User: What is the target, and where does the binder sit?

Model: It is a polysaccharide deacetylase from Lachnospiraceae, possibly just one domain of it. The site combines a helical surface with a neighboring strand and loops.

User: Here is the target sequence: MQDSREKKQCLIFVRNNANDTADRIEAYAKKSGMKVVETIFNTDKKAVERLRYYIERDAIICVLVRDVVDISMELNEIKAVMTLAAEHGISINTGAVKKLP

And the starting binder, an 89-residue minibinder: DDLVLKFVFDNLNSKKAIVQALDIFMAVIEALEGMAARGIKTLNMEVKGKGLSLTIEAPVDKDKEEEFKKEREKFAKEHEKFQKKLEKQ

Here is the predicted structure of the unmutated complex.
């Protein structure tokens, strides 16, 4: 109902057991002035359902990932998540753990 | 080794426009899956206002590089045509 404009909120989504990755992304979010509302570890299909829940609530400005493939290896699921996020004005961005050559 | 594509869409004033932009991007991903031996490494979507920036990184085998260049040119033209249509709105 109301915007979450008073504090920029983000969601962290990482692979199962990717604690080092999650820590690095959290540090990036804090340096960027964002509040992390939750860090989701992709343990099963309920993780993606929870991600979609946050997007549908329109409570966050972005989802921080190492890589979008950490959300799903299936292109149809990736497209569905990207479409939903774009419809809500929510970015899906790589954080401080960008892939470099 | 790794090839990077970036598409910038502006003036996405409707849900239909957003879906159409993503349809172009997903067609690029599908074409790259046929050329990328190890799959797609990076998909990034950045949303600012009515703008959408879509980035994809994929390893394309050397023997597939010419095919990739042709597909890239095809999708660049599709992107340009669609972006011009958006600017007329």

Model: That binder is the first template, the best design so far, against which an edit is judged. All structures and binding effects here come from computation, not laboratory measurement.

User: What does D to I at position 23 do?

Model: It is predicted to impair binding. Binder D23, in the first helix, forms a salt bridge with target K79. Isoleucine cannot pair with that charge, which may be why the design has no reliable placement.

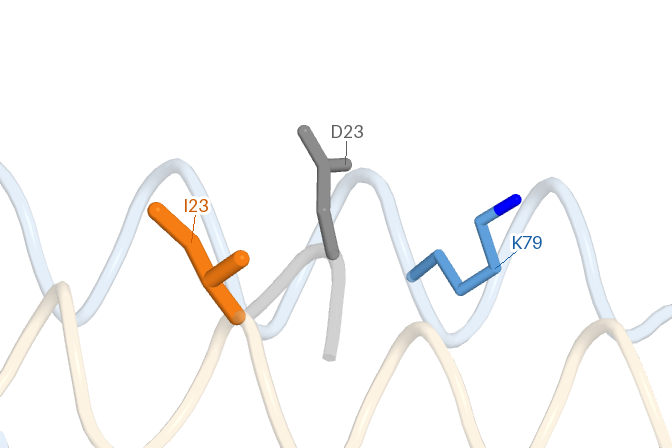
D to I at position 23 near target K79, with the old side chain gray, the new orange and target residues blue. These views use one predicted model apiece and draw its polar contacts as dashes; a bond that most other predictions lack is treated as absent in the text.

User: And M to L at position 45?

Model: Predicted binding is much weaker. From the binder's second strand, M45 nestles among target M82, A85, A86 and I92, and shares a backbone hydrogen bond with I92. With leucine the docking becomes uncertain, suggesting that this hydrophobic patch needs methionine's flexible, unbranched reach.

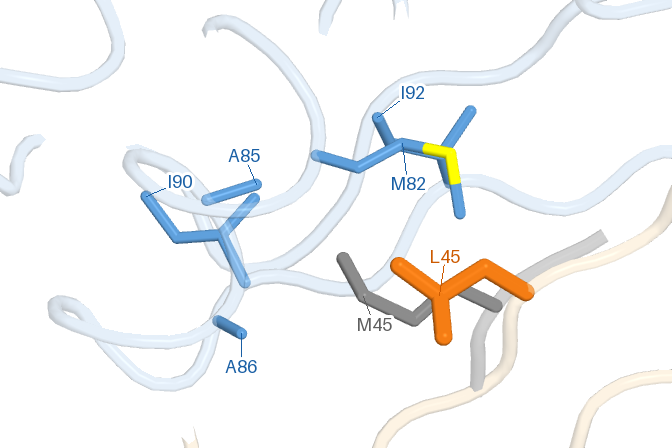
M to L at position 45, with target M82, A85, A86 and I92.

User: What about L to F at position 54?

Model: Computed binding goes down sharply. L54, in the binder's third strand, only grazes target M82, and phenylalanine leaves no dependable complex. So light a contact explains little, though the ring might crowd the binder's own core.

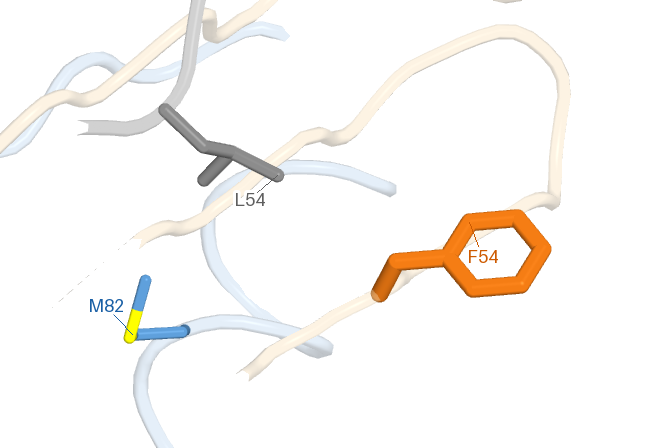
L to F at position 54, overlaid on the template's pose, near target M82.

User: V to I at position 47?

Model: This is predicted to be very damaging. Binder V47, in the second strand, rests against target G89, and its backbone hydrogen-bonds to S91. Isoleucine adds just one carbon, yet the placement turns unreliable, so space is probably tight.

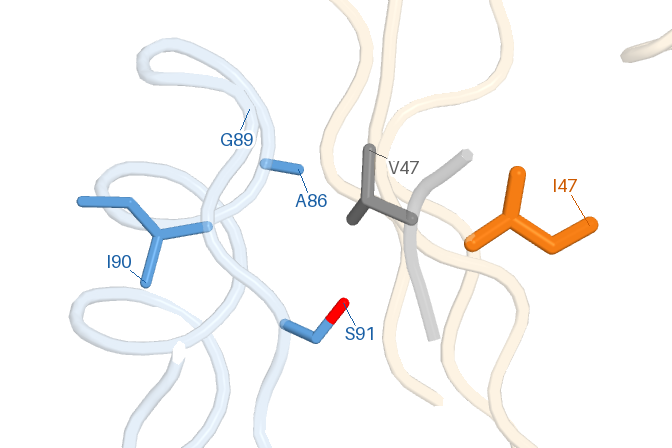
V to I at position 47, overlaid on the template's pose, with target G89 and S91.

User: How does I to T at position 40 fare?

Model: The design is predicted to bind far more weakly, with no clear docking. I40, in a binder loop, brushes target V69 and L75. Smaller, polar threonine may suit those greasy neighbors poorly, or unsettle the loop.

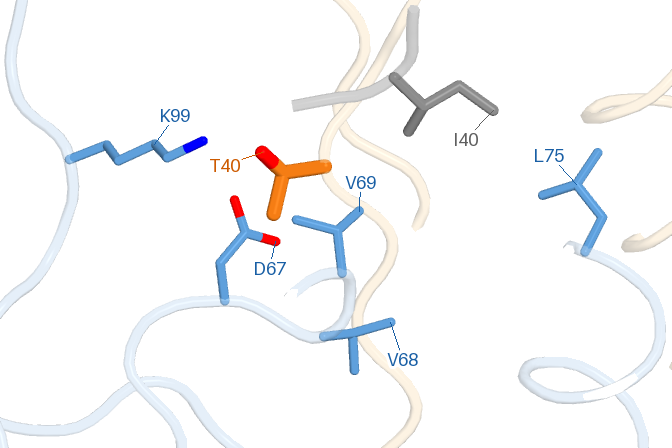
I to T at position 40, overlaid on the template's pose, near target V69 and L75.

User: And I to D at position 29?

Model: Predicted binding is much weaker. I29, in the binder's first helix, leans on target L75. Aspartate gives no trustworthy arrangement, plausibly because burying a charge against leucine is costly.

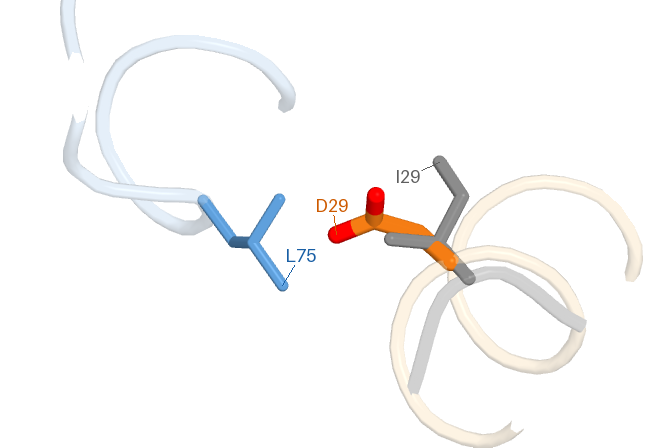
I to D at position 29, overlaid on the template's pose, beside target L75.

User: What happens with L to F at position 22?

Model: It is predicted to impair binding severely. L22, on the same binder helix, fits against target M82 and T83. Phenylalanine is also hydrophobic, but its rigid ring may be too bulky, and the complex becomes uncertain.

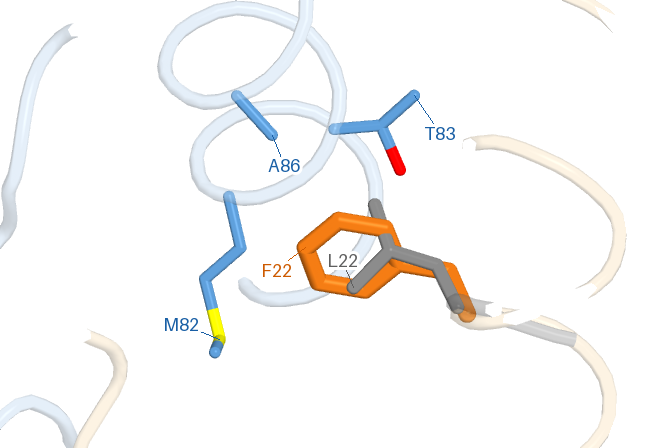
L to F at position 22, with target M82, T83 and A86.

User: F to S at position 25?

Model: Computed binding falls steeply. Binder F25, also in that helix, lies against target M82, a favorable pairing of aromatic ring and methionine. Tiny, polar serine likely leaves a gap, and no firm placement emerges.

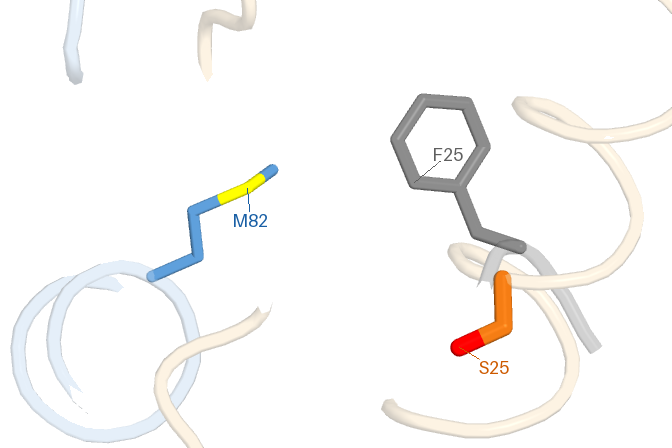
F to S at position 25, overlaid on the template's pose, beside target M82.

User: And F to V at position 25?

Model: This too is predicted to be very damaging, with the docking unresolved. Valine is hydrophobic, so greasiness alone seems insufficient. Both replacements lack the ring's size and reach toward target M82.

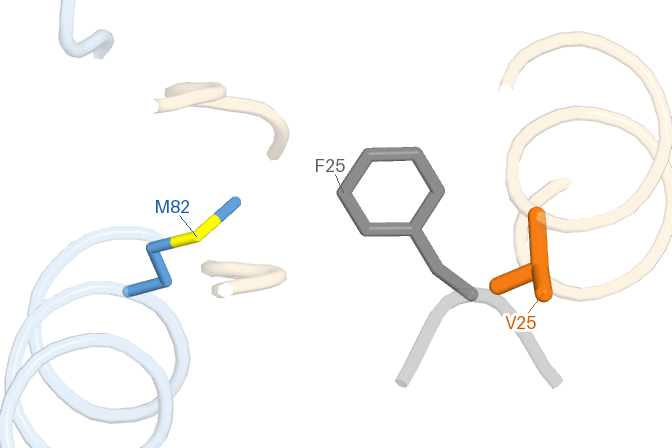
F to V at position 25, overlaid on the template's pose, beside target M82.

User: What about M to Y at position 26?

Model: The design is predicted to bind much more weakly. M26, in the binder's first helix, lies along target K79. Tyrosine yields no convincing complex, perhaps because a stiff ring cannot adapt as methionine does.

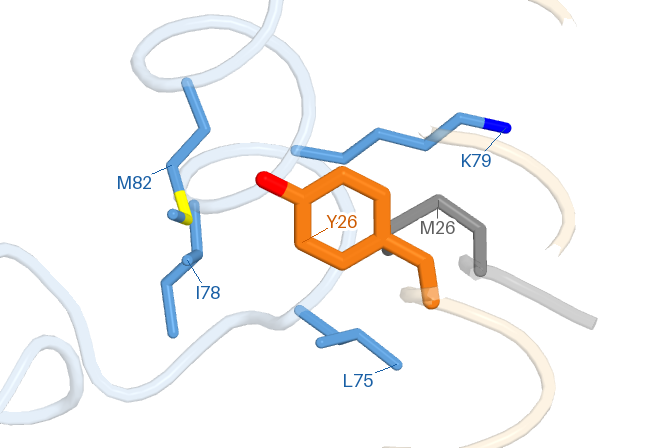
M to Y at position 26, with target L75, I78, K79 and M82.

User: What does V to E at position 19 do?

Model: It is predicted to improve binding. V19, in the first helix, only skims target T83 and E87, whereas the longer glutamate settles against T83. Binder K15 also gains contact with T83, and binder L43 a backbone hydrogen bond to target T94. Better reach plausibly helps, and this design becomes the template.

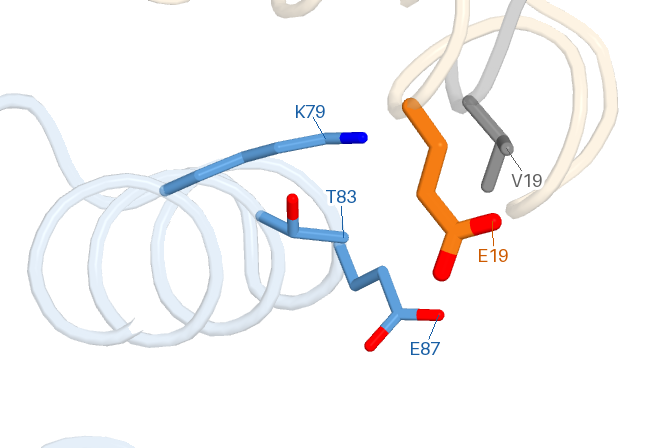
V to E at position 19, with target K79, T83 and E87.

User: And V to P at position 47?

Model: Predicted binding is much stronger. In the current template, V47 meets target A86, G89 and I90. Proline keeps those contacts and rests against S91, giving up the hydrogen bond to it. Its compact ring may fit this tight spot while stiffening the backbone.

Elsewhere, binder M26 reaches target I78, L43 pairs backbone to backbone with target T94, and E33 nears the like-charged target D67. Binder I18 leaves target A86, and N44 loses its hydrogen bond to T94. The template now carries E19 and P47.

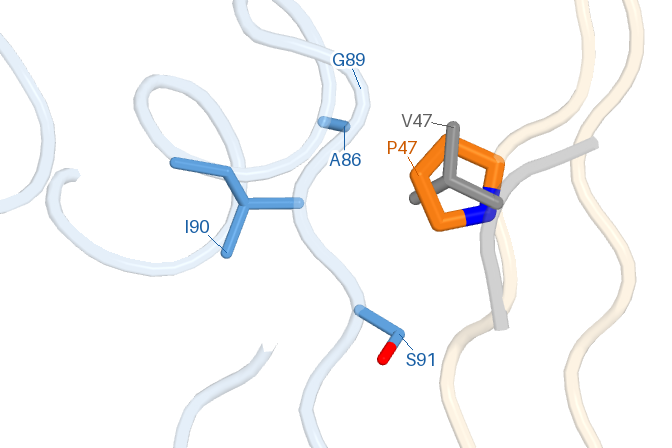
V to P at position 47, with target A86, G89, I90 and S91.

User: How about I to N at position 18?

Model: Computed binding goes down. I18, in the first helix, now sits against target T83 and E87, while asparagine merely grazes A86. Binder K15 also loses target T83, and L22 loses K79, suggesting that isoleucine's nonpolar bulk helps seat the helix.

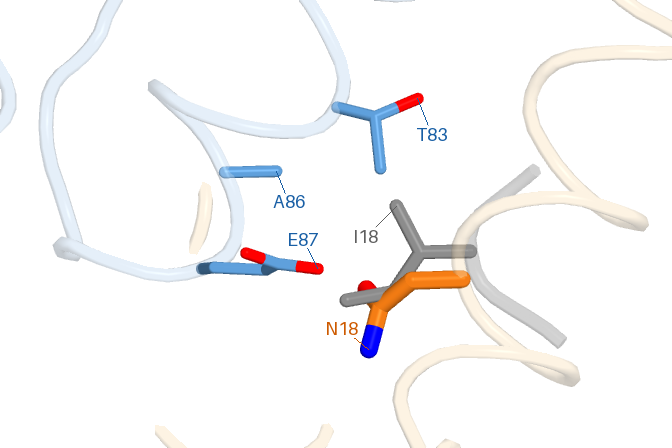
I to N at position 18, with target T83, A86 and E87.

User: A to E at position 37?

Model: It is predicted to be tolerated, with binding about the same. Neither residue in this binder loop makes lasting contact with the target, which probably explains it. The template keeps alanine.

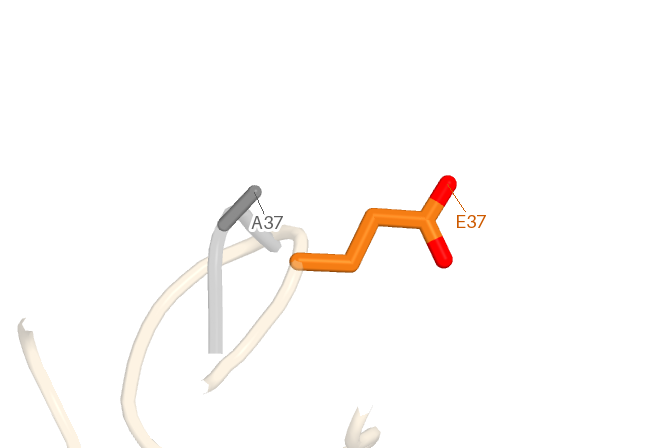
A to E at position 37, with the template overlaid on the new pose and no target residue close enough to show.

User: And P to L at position 47?

Model: The design is predicted to bind far more weakly. Leucine contacts target A85 and A86, losing proline's hold on G89, I90 and S91, and the binder shifts. Binder F25 and M26 lose target M82 and I78, respectively, and new contacts from binder I18, N44 and E46 apparently cannot compensate. Like isoleucine, leucine seems too large here.

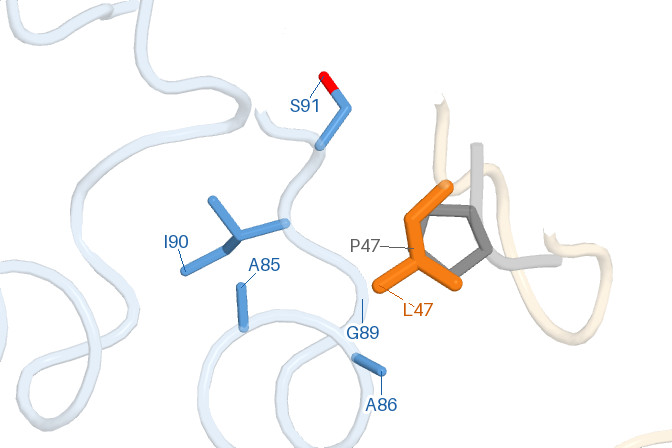
P to L at position 47, with target A85, A86, G89, I90 and S91.

User: What about M to W at position 45?

Model: This is predicted to be highly damaging, leaving no credible placement. Tryptophan probably overfills the space among target M82, A85, A86 and I92. Together with the leucine design, it suggests that methionine's slender shape matters.

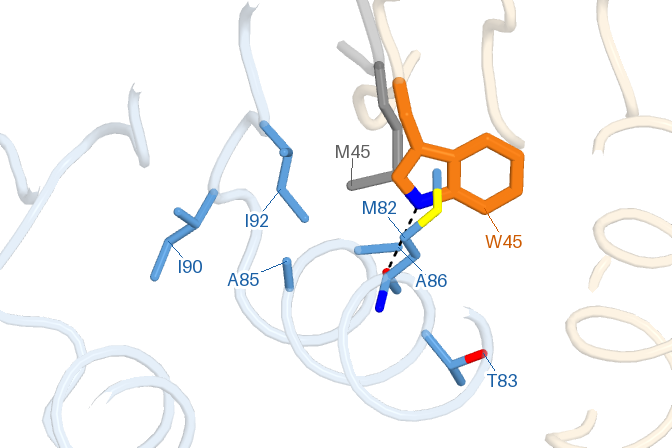
M to W at position 45, with target M82, A85, A86 and I92.

User: E to V at position 33?

Model: Predicted binding is weaker. E33, in the binder's first helix, lies near target D67, and valine makes no steady contact. Removing a like-charge pairing might be expected to help, so the contacts don't explain this. Valine's poor fit to helices could contribute.

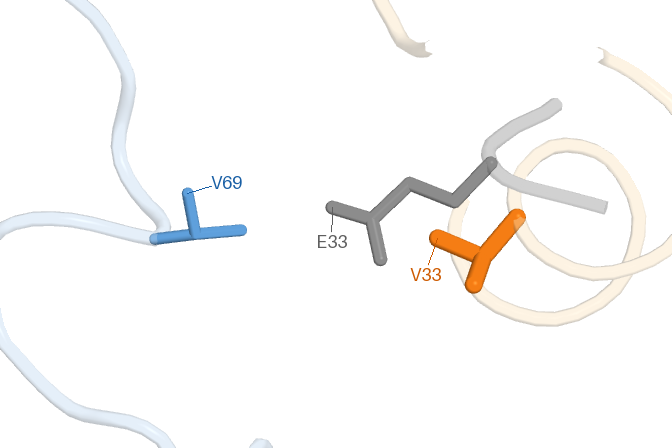
E to V at position 33, near target V69.

User: And K to W at position 41?

Model: It is predicted to impair binding. K41, in the second strand, lightly touches target T94 and V97, while tryptophan skims R66, D67 and T94. Binder N44 loses contact with target N93, and E33 moves away from D67. The ring seems to disturb this edge without gaining a snug fit.

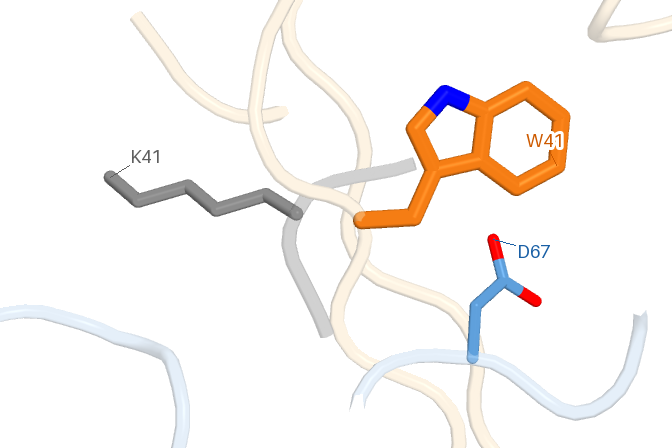
K to W at position 41, near target D67.

User: What does I to A at position 18 do?

Model: Computed binding drops. Alanine loses isoleucine's contacts with target T83 and E87, although binder K15 gains a salt bridge with E87 and D23 settles against target K79. As with asparagine, the missing nonpolar bulk is the likely cost.

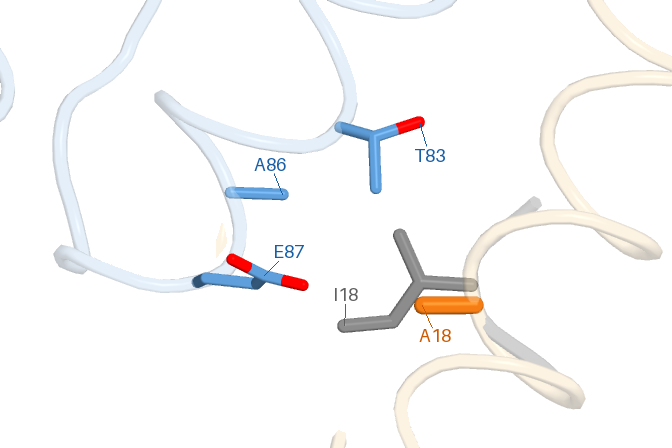
I to A at position 18, with target T83, A86 and E87.

User: Which design is best overall?

Model: The one combining V to E at position 19 with V to P at position 47. It is predicted to bind much more tightly than the start, with a confidently modelled interface.

Its sequence is: DDLVLKFVFDNLNSKKAIEQALDIFMAVIEALEGMAARGIKTLNMEPKGKGLSLTIEAPVDKDKEEEFKKEREKFAKEHEKFQKKLEKQ

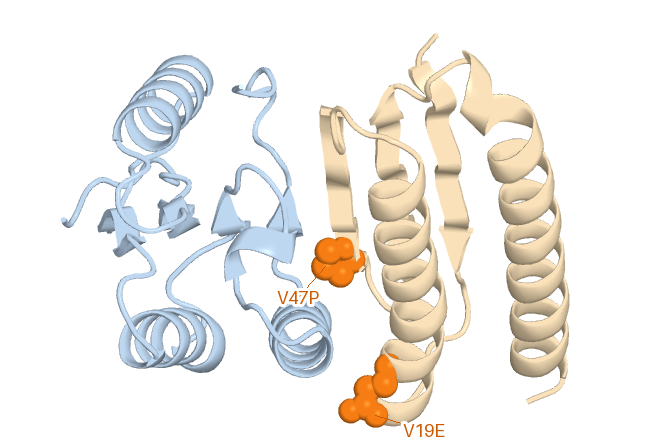
The final complex, with the target pale blue, the binder pale orange and side chains that differ from the start as orange spheres.

User: So what does this target want from a binder?

Model: The predictions favor closely fitted hydrophobic side chains around target M82: leucine at binder position 22, an aromatic ring at 25 and flexible methionine at 45. They also favor methionine at 26 by target L75 and I78, isoleucine at 18 and glutamate at 19 against T83, and aspartate at 23 opposite K79. Along the binder's strand, L43 and M45 pair their backbones with target T94 and I92, while compact proline at 47 suits the stretch from G89 to S91.

They disfavor bulky rings at binder positions 22, 26, 41, 45 and 54, leucine at 45, leucine or isoleucine at 47, smaller residues at 18 and 25, polar replacements at 29 and 40, and valine at 33. Even swapping one hydrophobic residue for a similar one can carry a large predicted cost.